# Substitutions in an antibody against cytochrome b-c1 complex subunit 7

The target is cytochrome b-c1 complex subunit 7 from Pezizales.

Target sequence: MSLAPVKNMLQKVWSTRTGSILREKYKDLAGYRKIGLLGDDLISEEDPVVQQALKRLPPKASYDRVYRMRRAMQCSLSHTLLPPNEQTKPEEDIPYLQPYINELLREKAEREELDALSKRK

Starting antibody Fv, numbered sequentially along each chain: VH: QVQLQESGPGLVKPSETLSLTCTVSGYSISDGVIWGWIRQPPGKGLEWIGSIYFGVDTGYNPSLKTRVTISVDTSKNQFSLKLSSVTAADTAVYYCARDYNEYIDGYDLFVGILGIWGQGTMVTVSS VL: QSALTQPPSASGSPGQSVTISCTGTSSDVEIMDYLSWYQQHPGKAPKLMIYEASRRPSGVPDRFSGSKSGNTASLTVSGLQAEDEADYYCSSLAGRYTYVFGGGTKLTVL

The two are predicted to dock like this:
């Protein structure tokens, strides 16, 4: 079984800020919390910065992310939701990956600034 | 330079609705950042009331959730707080705030922490 | 609901260093990546002093430093000065787009 079909469906729901009214209306309908995911689980792995951020996760966070993805895949394949008491609660939905993404973006900007200074002299 | 200014009545009667407005200058409220309301009773600590990520989601303090509404008026570049059924326990200084940003490569990097605050406005709930 | 625990007071003499702790529950390790510190003088709005546990906003002196370990964050004020006498609050996420504040620490400069 592959994560790609689940990621494509969930990524499409989250794909545009400009559709914000529709995104808000369908947030629970897209159901990432109903299949046990966190918001940051939906960040696309295509970006090299995101790939590096995933490598920086603490071992427990990385393992728990894999577990949530596998559980969500089982829900998707069986066309079911988790029981309500197992669904992601709003307070559990911490943006756990974004701090690592932000740090990598800062490091990239610093390297580009230093490279630009070297070229000037 | 972003500035936030709270406004509204300084005195509200018990059981009525407290209504405050935050006027934002130097930044468009419709851009995707977090806007929040925080209060502080006299001599007490800070209490988060609620936040809005415009067009996406709103979060409320569970202890206030049944009485709180946060709304946005993009045409006036304002966001507002309504707190219904007030009592003396709702007497406090009320602050509005926005997500903090760094500049990186000419872009704003928003860090998810309320870092730009208004000066606050005192609201007293009294007969 | 998440809770952040701070000591109610701290003190030091001018020139010394003081450390204020902020402790979450044992499950709160991830929220320390969003840990922030605010300074508040009487009658004034809180001022952001530290964000992401250890970063300083522009204009905050480097004698203010932050760190984290496990479910605990710390604010250290070195070279203590009279104007550092204030209330200090930690804060972090209680969920996506939601926040919690610690109870505050009154720092007295002796």
């Amino acid at each position: 079984m592959s994560l790609a079909p689940v990621k494509n469906m969930l990524q499409k729901v989250w794909s545009t800020r400009t559709g914000s009214i529709l995104r808000e209306k369908y947030k629970d309908l897209a159901g990432y919390r109903k299949i046990g995911l966190l918001g940051d689980d939906l960040i696309s792995e295509e970006d090299p910065v995101v790939q590096q951020a995933l490598k920086r996760l603490p071992p427990k966070a990385s393992y728990d992310r894999v577990y949530r993805m596998r559980r969500a895949m089982q829900c998707s394949l069986s066309h079911t939701l988790l029981p309500p008491n197992e669904q992601t609660k709003p307070e559990e939905d911490i943006p756990y990956l974004q701090p690592y993404i932000n740090e990598l973006l800062r490091e990239k900007a610093e390297r580009e600034e230093l490279d630009a200074l070297s070229k000037r002299k | 330079q972003v500035q936030l200014q709270e406004s509204g009545p300084g005195l509200v009667k018990p059981s009525e609705t407290l209504s405050l407005t935050c006027t934002v200058s130097g930044y468009s409220i419709s851009d995707g950042v977090i806007w929040g309301w925080i209060r502080q009773p006299p001599g007490k600590g800070l209490e988060w009331i609620g936040s809005i990520y415009f067009g996406v989601d709103t979060g409320y303090n569970p202890s206030l959730k049944t009485r709180v509404t946060i709304s946005v008026d993009t045409s006036k570049n304002q966001f507002s707080l309504k707190l219904s059924s007030v009592t003396a326990a709702d007497t406090a200084v009320y602050y509005c705030a926005r997500d903090y940003n760094e500049y990186i490569d000419g872009y704003d990097l928003f860090v998810g922490i309320l870092g730009i605050w208004g000066q606050g406005t005192m609201v007293t709930v009294s007969s | 609901q998440s809770a952040l625990t701070q000591p109610p007071s701290a003190s030091g003499s001018p020139g010394q260093s003081v450390t204020i702790s902020c402790t979450g529950t044992s499950s709160d390790v991830e929220i320390m990546d969003y840990l922030s510190w605010y300074q508040q003088h009487p009658g004034k709005a809180p001022k952001l002093m530290i964000y992401e546990a250890s970063r300083r906003p522009s204009g905050v002196p480097d004698r203010f430093s932050g760190s984290k370990s496990g479910n605990t964050a710390s604010l250290t004020v070195s070279g203590l000065q009279a104007e550092d006498e204030a209330d200090y609050y930690c804060s972090s996420l209680a969920g996506r787009y939601t926040y919690v504040f610690g109870g505050g620490t009154k720092l007295t400069v002796l």

Every structure and outcome here comes from a computational prediction, and nothing was measured in a lab.

1. What does light-chain I31R do? In the starting design, this CDR-L1 isoleucine rests against the target's I94. The substitution is predicted to be beneficial, and the variant becomes the parent. Arginine keeps the I94 contact and adds a hydrogen bond to the backbone of target E91, while the pose shifts and light-chain R96 loses its salt bridge to target D93. A long, basic side chain may suit this acidic stretch of the target.

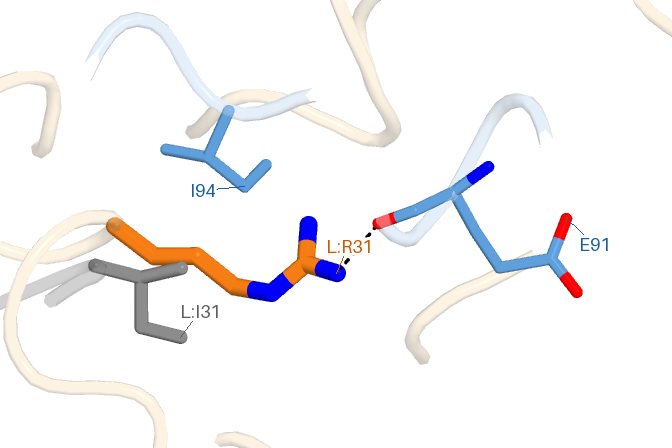
Light-chain I31R beside target E91 and I94, with the old side chain in gray, the new one in orange and the target's residues in blue. Each close-up shows one of several predicted models, with close polar atoms joined by dashes; the discussion ignores those that don't recur across predictions.

2. How does light-chain Y34G fare? The CDR-L1 tyrosine lies against target P95 and P99 and hydrogen bonds to the P95 backbone. This variant comes out far behind in the prediction, with no reliable placement on the target, so the parent stays. Aromatic rings pack well against prolines, and glycine probably fails because it offers neither a ring nor a side-chain hydrogen bond.

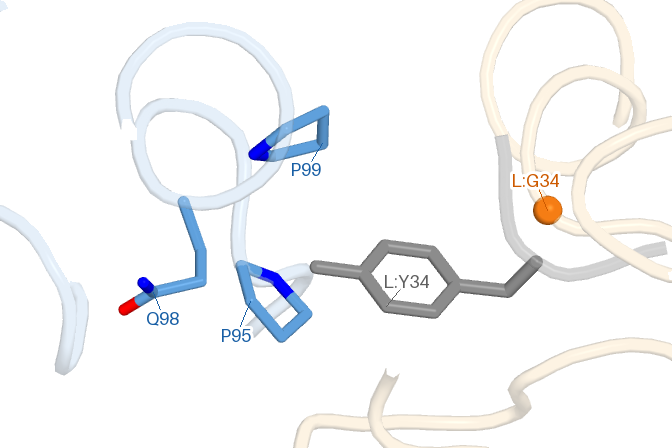
Light-chain Y34G overlaid on the parent's pose, with target P95, Q98 and P99.

3. What happens with heavy-chain Y107F and F110L plus light-chain E30L? In CDR-H3, Y107 grazes target L105 and F110 grazes target N102, while E30 in CDR-L1 sits against target Y96. The combination is predicted to be deleterious and is dropped. In a shifted pose, F107 brushes target N8 and Q11, L110 still only brushes N102, and L30 meets target A61. Light-chain R55 also loses its salt bridge to target E103, which may contribute, though no single substitution can be blamed.

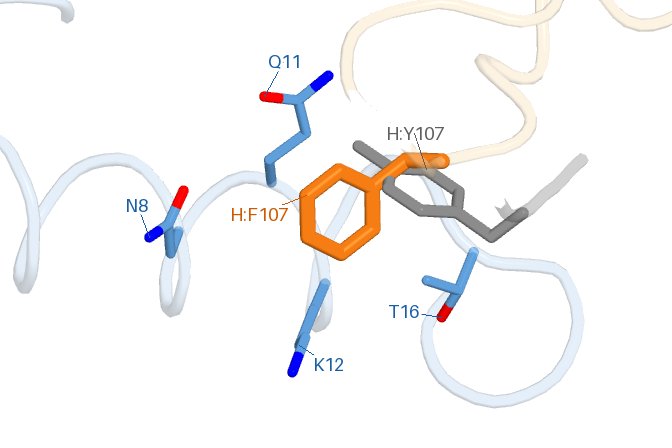
Heavy-chain Y107F with target N8, Q11, K12 and T16, the parent overlaid on the variant's pose.

4. What about heavy-chain I104Q with light-chain E52Q and G95V? I104 in CDR-H3 contacts target R106 and A109, and E52 in CDR-L2 forms a salt bridge with that same arginine. G95 in CDR-L3 lightly touches target P90, E91, D93 and I94. The prediction puts this variant far behind the parent, which is kept. No trustworthy pose emerges. Losing the charge pair, making position 104 polar or crowding the target's loop with valine could each be responsible.

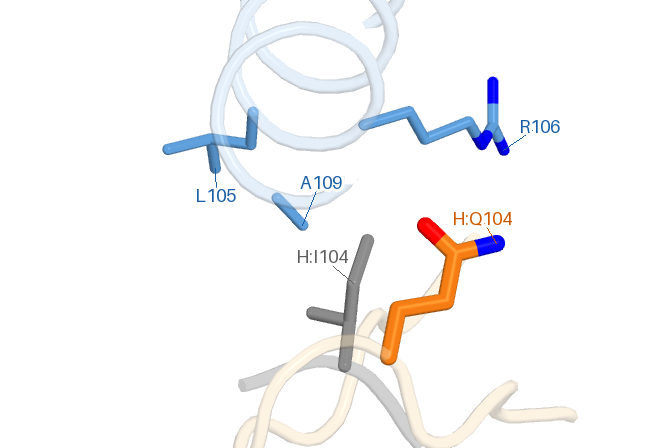
Heavy-chain I104Q overlaid on the parent's pose, with target L105, R106 and A109.

5. What comes of heavy-chain Y103P and D105G with light-chain M32F? Only D105, in CDR-H3, has a steady contact: it touches target A109 and sits near the like charge of target E112. The set is predicted to be neutral and is not carried forward. G105 just skims A109, and the other two positions stay clear of the target. As the pose shifts, heavy-chain I104 reaches target L105 and light-chain R96 regains its bridge to target D93. Removing the apparent repulsion brings no net gain, at least in this combination.

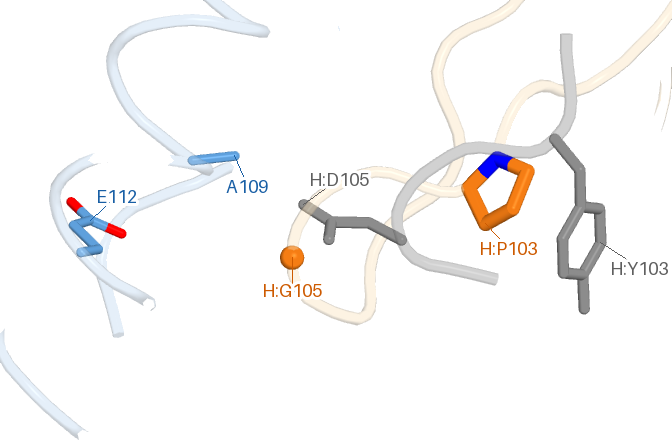
Heavy-chain D105G and Y103P, with target A109 and E112.

6. What is the effect of heavy-chain G59Y, I104V and I113A? I104 lies against target R106 and A109, while G59 in CDR-H2 and I113 in CDR-H3 have no lasting contact. This variant comes out ahead in the prediction and becomes the parent, with all three substitutions. V104 now meets target L105 and R106, and Y59 and A113 remain off the target. In the shifted pose, heavy-chain F110 packs against target Q98 and makes a backbone hydrogen bond with target N102. Light-chain Y34 gains target I94, and heavy-chain D105 leaves target A109. CDR-H3 may sit better along the target's helix, but the credit cannot be divided among the substitutions.

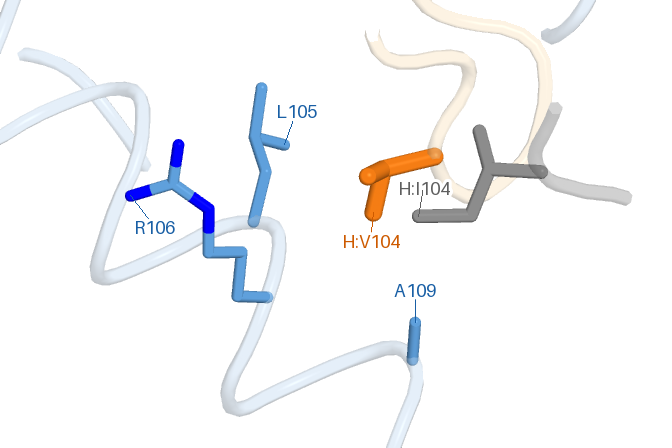
Heavy-chain I104V with target L105, R106 and A109, the parent overlaid on the variant's pose.

7. How does light-chain R96N compare? In the current parent, this CDR-L3 arginine forms salt bridges with target D40 and D93, shares a backbone hydrogen bond with D93, and touches target G39 and P95. The substitution is predicted to be deleterious, so arginine stays. The pose moves, and asparagine merely rests against D93. It probably lacks both the reach and the charge to engage the two aspartates.

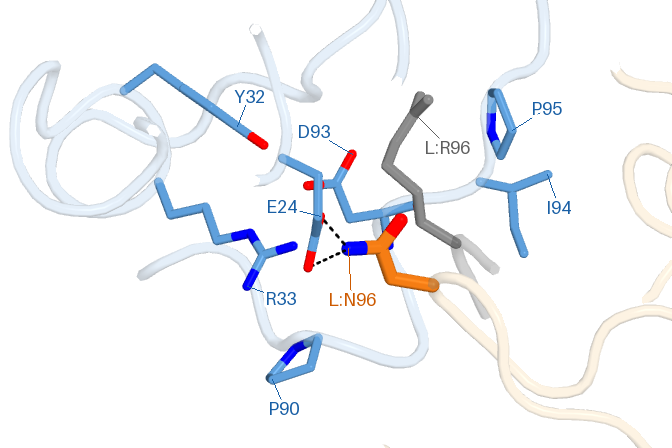
Light-chain R96N, with target E24, Y32, R33, P90, D93, I94 and P95.

8. What does heavy-chain D108P do? This CDR-H3 aspartate has no consistent contact with the target. The variant finishes about level with the parent in the prediction and is set aside. Proline makes no steady contact either, though heavy-chain Y107 loses its packing on target L105 and heavy-chain F110 loses target Q98. Those contacts seem to be dispensable here.

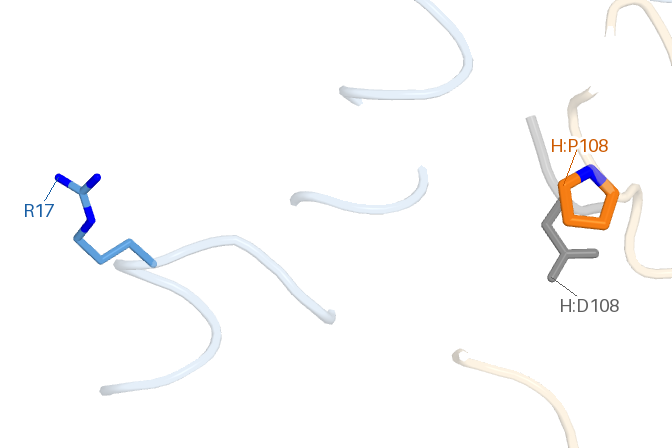
Heavy-chain D108P, with target R17.

9. And light-chain R31K? The arginine hydrogen bonds to the backbone of target E91 and leans on target I94. The swap is predicted to be neutral, and the parent is unchanged. Lysine holds neither contact, but in a shifted pose heavy-chain D99 forms a salt bridge with target K7, which heavy-chain D108 and F110 also touch. These gains may offset the loss, or the positive charge at position 31 may matter more than its particular contacts.

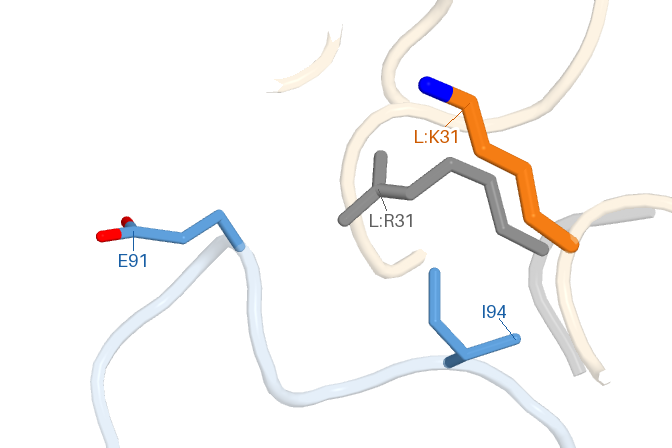
Light-chain R31K, with target E91 and I94.

10. What follows from heavy-chain V56I with light-chain Y34K and G95F? V56 in CDR-H2 contacts target S20. Y34 covers target I94, P95 and P99 and bonds to the P95 backbone, while G95 skirts target P90, E91, D93 and I94. The combination is predicted to be strongly deleterious and is discarded. It has no dependable pose. Losing the tyrosine is a likely cause, given Y34G, although phenylalanine may also be too bulky for position 95.

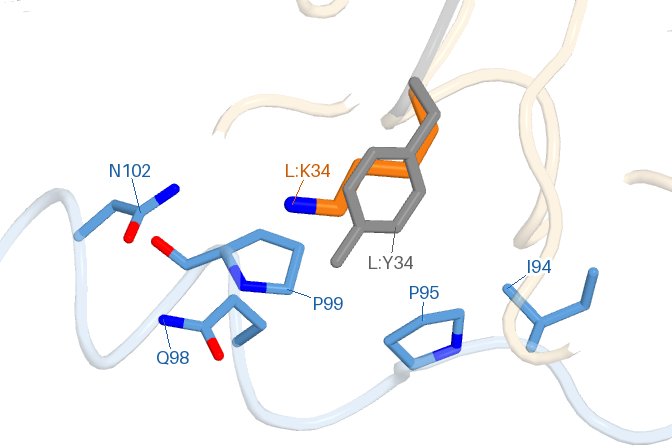
Light-chain Y34K overlaid on the parent's pose, with target I94, P95, Q98, P99 and N102.

11. How do heavy-chain G32Y and L109Q fare with light-chain R96G? G32 in CDR-H1 grazes target R17, L109 in CDR-H3 nestles against target N102, L105 and R106, and R96 pairs with target D40 and D93. The variant falls far behind in the prediction, leaving the parent in place. The model cannot position it with confidence. Removing the arginine probably hurts, as with R96N, and a polar residue at 109 or a bulky one at 32 could add to the cost.

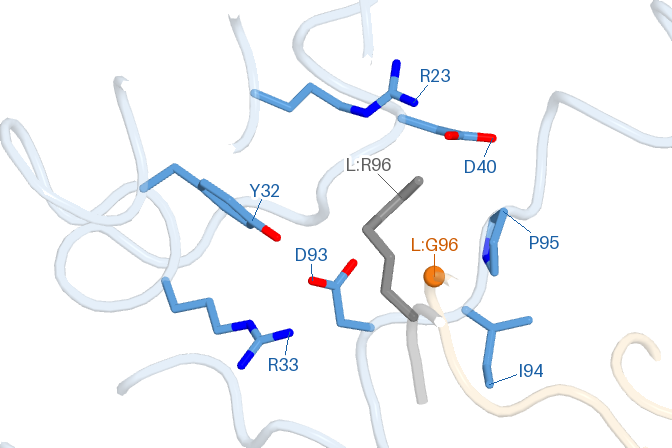
Light-chain R96G overlaid on the parent's pose, with target R23, Y32, R33, D40, D93, I94 and P95.

12. What does heavy-chain Y103R change? This CDR-H3 tyrosine makes no regular contact with the target. The predicted effect is neutral, and the substitution is not kept. Arginine finds no steady partner either, although heavy-chain D105 returns to target A109. Together with the variant containing Y103P, this suggests a tolerant position.

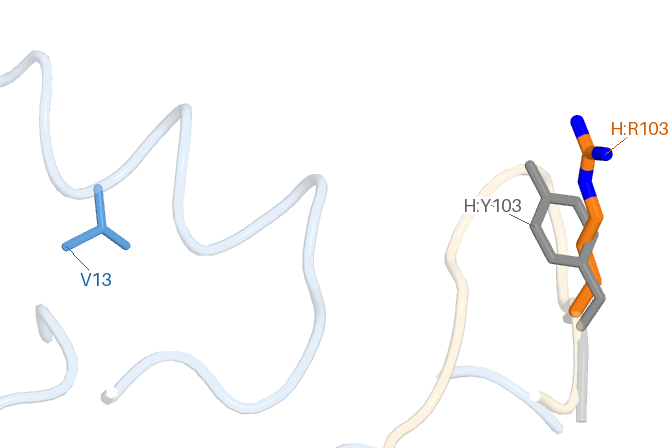
Heavy-chain Y103R, with target V13.

13. What about light-chain R31N, E52H and R96Y? R31 contacts target E91 and I94, E52 pairs with target R106 and hydrogen bonds to target N102, and R96 bridges to target D40 and D93. This set comes out far behind in the prediction and is dropped. No credible pose is found. Each substitution removes a charge that complements the nearby target surface, a plausible explanation even though their shares cannot be separated.

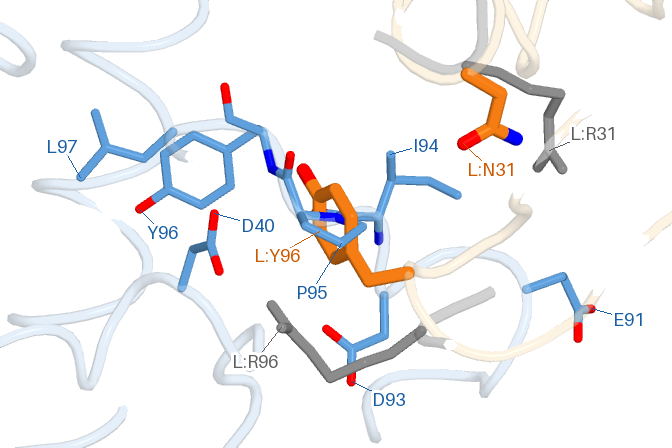
Light-chain R96Y and R31N overlaid on the parent's pose, with target D40, E91, D93, I94, P95, Y96 and L97.

14. What happens with heavy-chain D57E, Y59A and F110K? D57 in CDR-H2 brushes target K27, Y59 has no steady contact, and F110 lies on target Q98 with a backbone hydrogen bond to target N102. The trio is predicted to be deleterious, so the parent stands. E57 gains a salt bridge with target R33, and K110 keeps the N102 bond but loses Q98. The pose shifts, and light-chain Y34 parts from target I94. Lost packing may outweigh the new bridge, but D108P also lost the Q98 contact at no evident cost, so the cause is unclear.

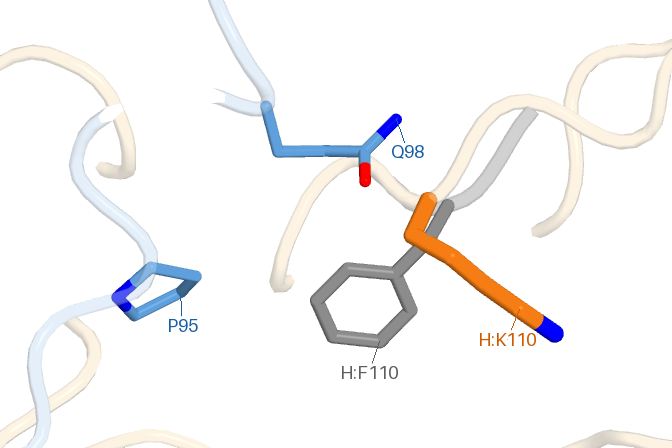
Heavy-chain F110K, with target P95 and Q98.

The best design is variant 6, which carries light-chain I31R and heavy-chain G59Y, I104V and I113A. It comes out far ahead of the start in the prediction, with a confidently modelled interface.

Final sequence: VH: QVQLQESGPGLVKPSETLSLTCTVSGYSISDGVIWGWIRQPPGKGLEWIGSIYFGVDTYYNPSLKTRVTISVDTSKNQFSLKLSSVTAADTAVYYCARDYNEYVDGYDLFVGALGIWGQGTMVTVSS VL: QSALTQPPSASGSPGQSVTISCTGTSSDVERMDYLSWYQQHPGKAPKLMIYEASRRPSGVPDRFSGSKSGNTASLTVSGLQAEDEADYYCSSLAGRYTYVFGGGTKLTVL

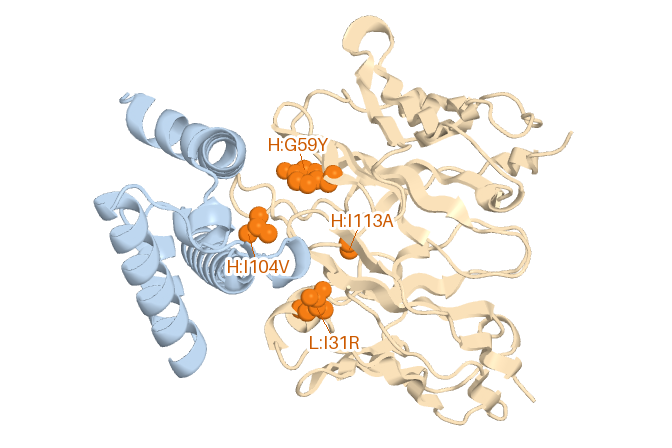
The whole final complex, with the target in pale blue, the antibody in pale orange and side chains that differ from the start as orange spheres.

The predictions favor a binder that grips the target's loop from D93 to Y96 and the helix that follows. The clearest preferences are light-chain Y34, whose ring lies against target P95 and P99, and light-chain R96, which reaches target D40 and D93. At light-chain position 31, arginine is favored over isoleucine, and lysine does about as well as arginine.

Along the helix, the favored design pairs target R106 with acidic light-chain E52 and heavy-chain E102, and target E103 with light-chain R55. Hydrophobic heavy-chain V104 and L109 cover target L105 and R106, with heavy-chain F110 beside target Q98. The evidence here is weaker, since these positions changed only in groups or not at all.

Heavy-chain positions 103 and 108 appear tolerant. The predictions argue against removing the ring of light-chain Y34 or the charge of light-chain R96. Less directly, they discourage neutralizing light-chain E52, enlarging light-chain G95, or putting polar side chains at heavy-chain positions 104 and 109.